The binder covers a largely helical face of a GatB/YqeY domain-containing protein from a Planctomycetota bacterium, where arginines and lysines surround nonpolar side chains.

Target sequence: MSVFEEIREDLKDAMRGGDTVARDALRMVLAALKNRRIETGEDLSTEEALRVISQQVKSRQDSLEQYERADREDLAAKERGEIDVLRRYLPEELSDERTREIVQENIAELGIESKRDLGRLMKAVLAEYKGRVSGKLVQQYANEILG

Starting design, a 68-residue minibinder: SEDEVERLAEEIRDYIDEAAEQIGTEAAREAVAEARRRLDRYLRDGDEDAEELIDELLDDLLDVEFGL

Nothing here is measured in a lab: both the structures and the verdict on each swap are computed. Swaps are always in the binder, and each variant is built from and compared with the incumbent, the best design so far.

## Variant 1

Problem: Leu62, in binder helix 3, packs against target Arg8, Leu11 and Lys12, and terminal Leu68 against target Phe4. What does L62P/L68R do?

Solution: It is predicted to weaken binding sharply, and no reliable pose emerges. Proline probably disrupts the helix, though Arg68 may contribute.

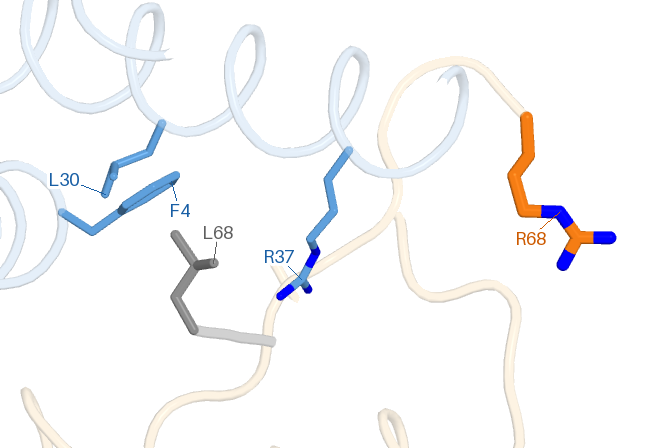
L68R on the earlier pose near target Phe4, Leu30 and Arg37, with the old side chain gray, the new orange and target residues blue. These views use one predicted model apiece and draw its polar contacts as dashes; only those that persist from model to model count as bonds in the text.

## Variant 2

Problem: In binder helix 1, Leu8 touches target Arg16, Glu11 meets target Met15 and Arg23, and Glu18 pairs with target Arg27. Leu62 is as before. How does L8I/E11D/E18Q/L62I fare?

Solution: It ranks about level, so the incumbent stays. Both isoleucines keep the leucines' partners, Asp11 loses the salt bridge, and Gln18 hydrogen-bonds instead. A new bridge from binder Asp55 to target Arg16 may compensate.

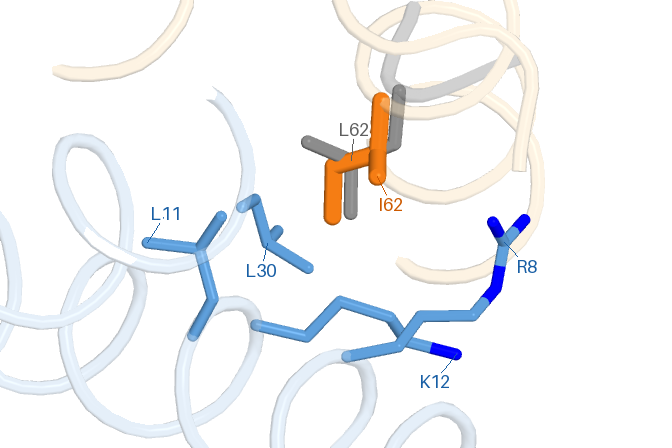
L62I beside target Arg8, Leu11, Lys12 and Leu30.

## Variant 3

Problem: Binder Arg7 hydrogen-bonds to the backbone of target Arg16, while Leu68 rests on target Phe4. What follows from R7F/L68F?

Solution: Predicted affinity is essentially unchanged, and neither swap is kept. Phe7 has no stable partner, Phe68 grazes target Lys34, Arg37 and Ile38, and binder Glu11 loses its contacts. These interactions seem dispensable here.

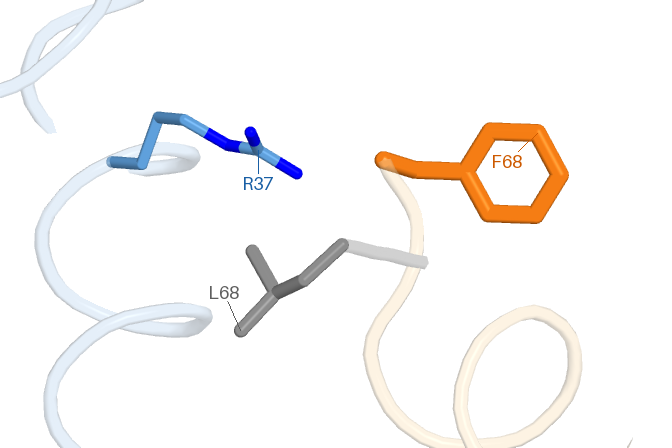
L68F near target Arg37, with the old binder laid onto the new pose.

## Variant 4

Problem: Binder Glu18 and Asp55 pair with target Arg27 and Lys12, Glu51 brushes target Arg16, and Leu62 packs against target Leu11 and its neighbours. What about E18Q/E51Q/D55T/L62N?

Solution: The variant ranks far lower, without a dependable pose. Removing three acids and a nonpolar contact plausibly costs both attraction and packing.

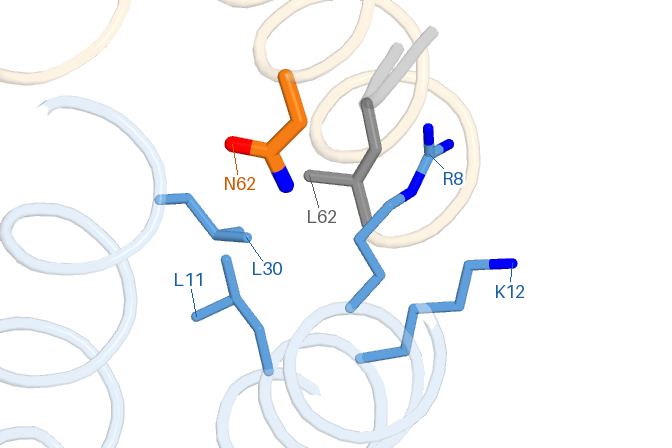
L62N beside target Arg8, Leu11, Lys12 and Leu30.

## Variant 5

Problem: Binder Glu51 lies at the edge of target Arg16, and Asp55 bridges to target Lys12 near target Glu9. What does E51R/D55Y do?

Solution: It is predicted to impair binding severely, leaving the pose uncertain. Losing two acids and adding arginine probably suits this positive patch poorly.

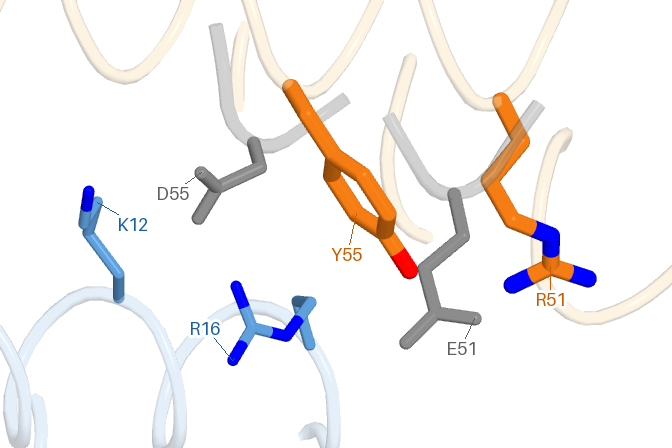
D55Y/E51R near target Lys12 and Arg16.

## Variant 6

Problem: Binder Tyr15 lies against target Met15 and Arg27, while Glu52 has no lasting target contact. How does Y15W/E52R compare?

Solution: Predicted affinity is much higher, and this becomes the incumbent. Trp15 keeps both partners and Arg52 finds none. Binder Asp55 gains a bridge to target Arg16, while Leu62 leaves target Leu11. The larger ring may cover the methionine and arginine better, but neither swap is tested alone.

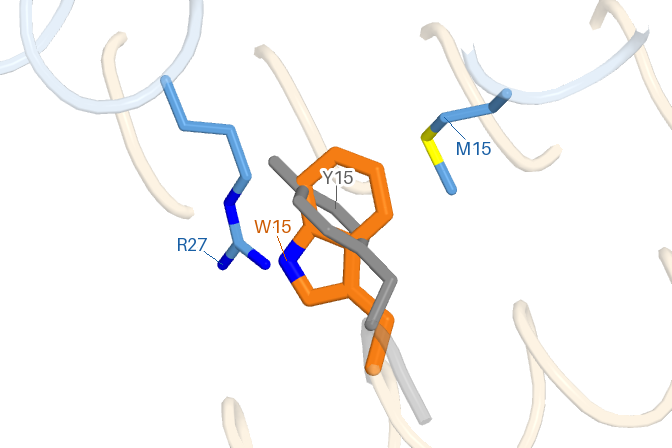
Y15W beside target Met15 and Arg27.

## Variant 7

Problem: Binder Asp55 pairs with target Lys12 and Arg16, Asp63 with target Arg8, and Phe66 covers target Arg27, Leu30 and Ala31. What comes of D55Y/D63E/F66I?

Solution: Binding is predicted to weaken greatly, with no trustworthy pose. Glu63 preserves the charge, so the lost acid at 55 and ring at 66 are likelier causes.

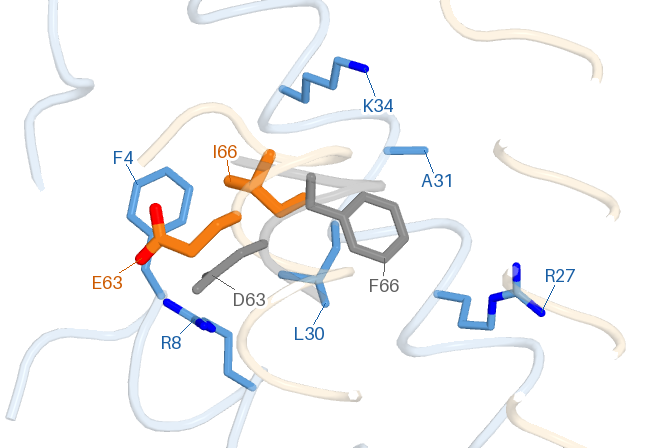
F66I/D63E near target Arg8, Arg27, Leu30 and Ala31.

## Variant 8

Problem: Binder Glu11 and Asp63 bridge to target Arg23 and Arg8. Leu58 packs on target Lys12 and Met15, and Phe66 on the target's Leu30 patch. What does E11W/L58E/D63E/F66L do?

Solution: It ranks far below the incumbent and finds no reliable placement. Putting a charge against methionine may be costly, though any of the swaps could contribute.

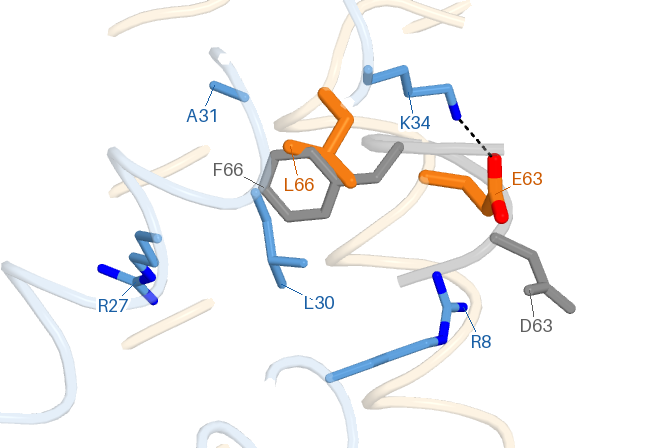
F66L/D63E near target Arg8, Arg27, Leu30 and Ala31.

## Variant 9

Problem: Binder Arg13 and Asp14 lack steady target partners, Trp15 covers target Met15 and Arg27, and Leu62 touches target Arg8 and Lys12. How does R13Y/D14Y/W15R/L62F fare?

Solution: Predicted affinity is far lower. The tyrosines stay clear of the target, and Phe62 adds target Leu11 and Met15. Arg15 keeps its packing partners but brings positive charge near target Arg23 and Arg27, so repulsion is a likely factor.

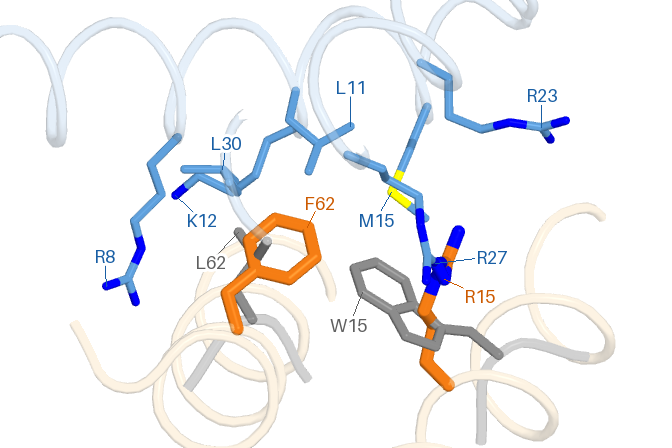
L62F/W15R among target Leu11, Met15, Arg23 and Arg27.

## Variant 10

Problem: Binder Leu62 and Asp63 contact target Arg8. Glu65 bridges to target Arg27 and hydrogen-bonds through backbone to target Lys34, and Phe66 covers target Leu30. What about L62N/D63T/E65S/F66L?

Solution: The set is predicted to impair binding heavily, and the pose is unresolved. Helix 3 presumably gives up too much charge and nonpolar surface.

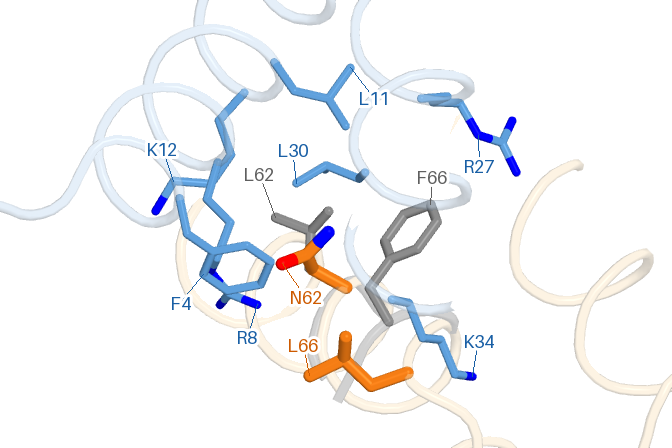
F66L/L62N on the earlier pose near target Arg8, Leu11, Arg27 and Leu30.

## Variant 11

Problem: Binder Glu11 pairs with target Arg23, Leu62 touches target Arg8 and Lys12, and Phe66 meets target Arg27, Leu30 and Ala31. What does E11K/L62F/F66W do?

Solution: The variant ranks lower. Lys11 loses the bridge, both rings reach target Phe4, and Trp66 trades target Arg27 and Ala31 for contacts including Leu33, Lys34 and Arg37. Extra bulk may shift the fit, and the charge reversal may also hurt.

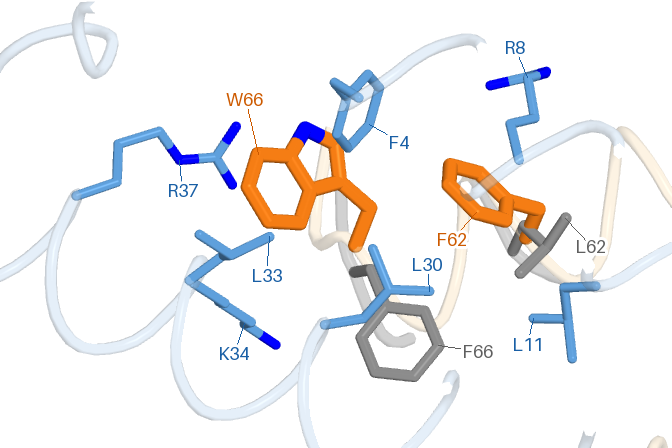
F66W/L62F near target Phe4, Leu11, Leu30 and Arg37.

## Variant 12

Problem: Binder Leu8 packs on target Met15 and Arg16, Glu18 and Glu65 pair with target Arg27, and Asp55 with target Lys12 and Arg16. What follows from L8R/E18D/D55Y/E65K?

Solution: Predicted affinity is much lower, with no credible pose. Two added positive charges and two lost acids probably conflict with this basic surface.

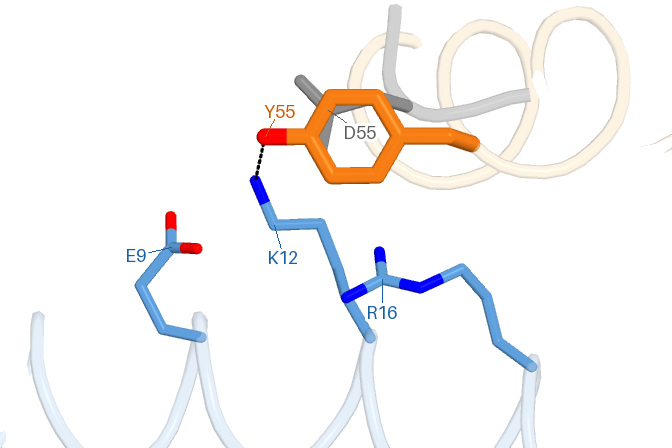
D55Y near target Glu9, Lys12 and Arg16.

## Variant 13

Problem: Binder Leu8 touches target Met15 and Arg16, Glu11 pairs with target Arg23, and Leu62 meets target Arg8 and Lys12. How does L8I/E11D/L62I compare?

Solution: It is predicted to improve binding and becomes the incumbent. Ile8 keeps target Arg16, Asp11 only skims target Met15, and Ile62 restores contact with target Leu11, which may explain the gain. Variant 2 made no headway with these swaps, but it also carried E18Q and lacked Y15W/E52R, so context seems to matter.

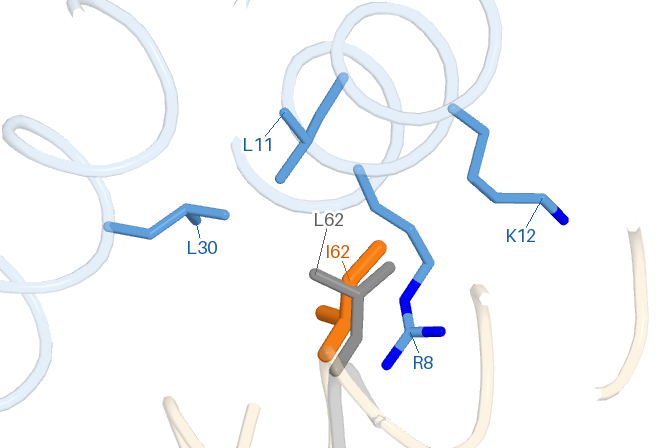
L62I beside target Arg8, Leu11, Lys12 and Leu30.

## Variant 14

Problem: Binder Arg7 hydrogen-bonds to the backbone of target Arg16, and Asp11 skims target Met15. What does R7M/D11A do?

Solution: It is predicted to weaken binding. Met7 has no steady contact, and Ala11 still grazes the target methionine. Since variant 3 tolerated losing Arg7, either its bond matters more now or removing the acid hurts.

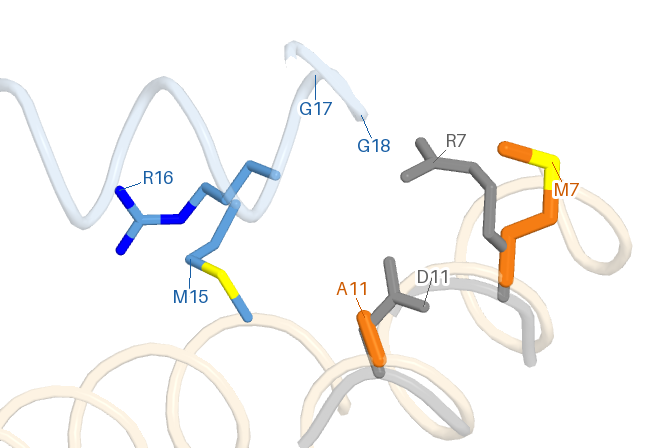
R7M/D11A near target Met15, Arg16, Gly17 and Gly18.

## Variant 15

Problem: Binder Arg7 bonds to the backbone of target Arg16, and Ile62 packs against target Arg8, Leu11 and Lys12. What about R7D/I62N?

Solution: The pair ranks far lower and yields no convincing pose. Every Asn62 variant fares this way, suggesting that a small polar group suits this nonpolar contact poorly.

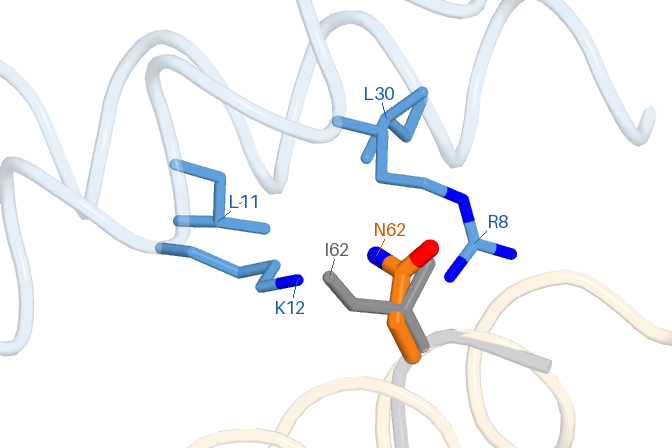
I62N on the earlier pose near target Arg8, Leu11, Lys12 and Leu30.

## Variant 16

Problem: Binder Glu6, Ala19 and Glu26 make no lasting target contact. Leu68 packs on target Phe4 and Leu30, with a backbone hydrogen bond to target Arg8. How does E6Q/A19L/E26A/L68P fare?

Solution: Predicted affinity is higher, and all four swaps carry forward. Pro68 only brushes target Arg8, the other three remain off the interface, and binder Phe66 gains a backbone hydrogen bond to target Arg37. The contacts do not clearly explain the gain.

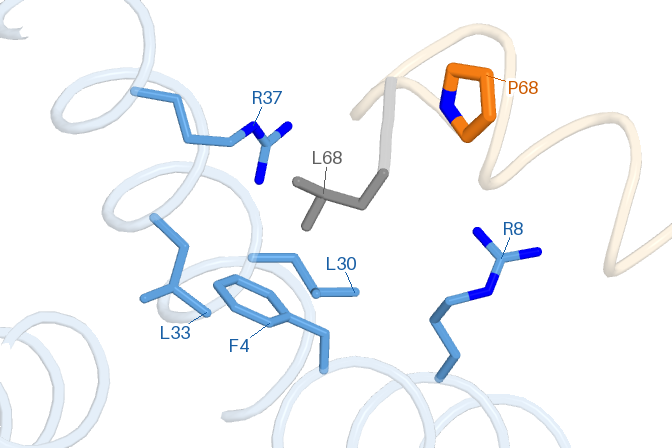
L68P near target Phe4, Arg8, Leu30 and Arg37.

## Variant 17

Problem: Binder Leu58 packs on target Lys12 and Met15. Phe66 covers target Arg27, Leu30 and Ala31 and bonds to target Arg37. What does L58V/F66V do?

Solution: Binding is predicted to weaken markedly, so the incumbent stands. Val58 loses target Met15, Val66 exchanges target Arg27 and Ala31 for Phe4 and Lys34, and binder Arg7 loses its hydrogen bonds. The valines are probably too short to maintain the fit.

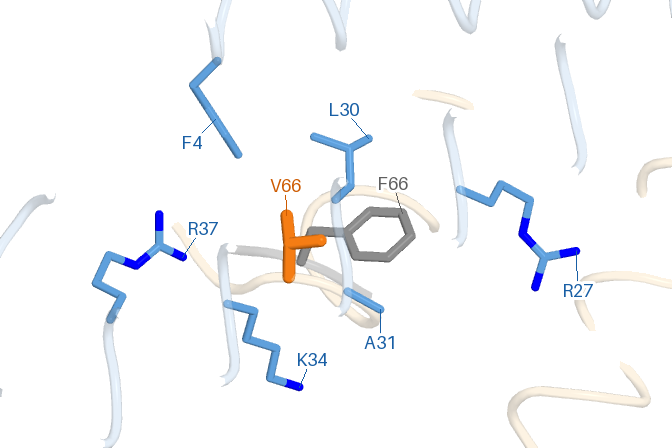
F66V near target Phe4, Arg27, Leu30, Ala31 and Lys34.

## What the target wants

Variant 16 is the best overall, ranking far above the start with a confidently predicted interface. It combines Y15W/E52R, L8I/E11D/L62I and E6Q/A19L/E26A/L68P.

Final sequence: SEDEVQRIAEDIRDWIDELAEQIGTAAAREAVAEARRRLDRYLRDGDEDAERLIDELLDDLIDVEFGP

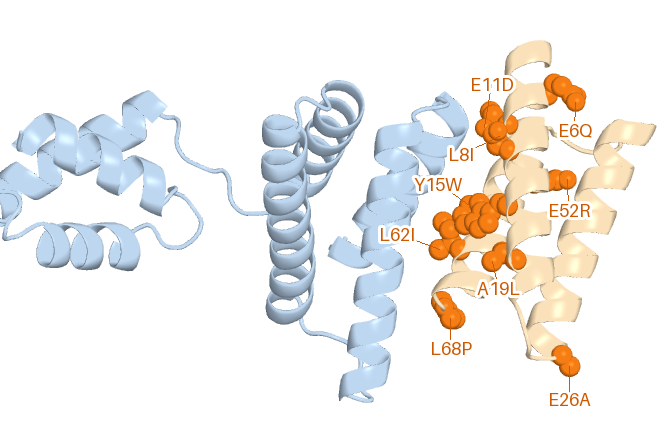
The final complex, with the target pale blue, the binder pale orange and side chains that differ from the start as orange spheres.

The predictions favor nonpolar packing ringed by acids, although grouped swaps leave individual contributions uncertain. The binder's packing comes from Trp15 over target Met15 and Arg27, Ile8 against target Arg16, Leu58 on target Lys12 and Met15, Ile62 at target Leu11, and Phe66 over target Leu30 and Ala31.

Around them, binder Glu18 and Glu65 pair with target Arg27, while Asp55, Asp59 and Asp63 serve target Arg8, Lys12 and Arg16. Binder Arg7 adds hydrogen bonds to the target backbone, and position 68 needs little contact.

The predictions argue against removing the acid at binder position 55, placing positive charges opposite the target's arginines, shortening or charging Leu58, putting proline, asparagine or phenylalanine at 62, and replacing Phe66 with either a smaller side chain or tryptophan.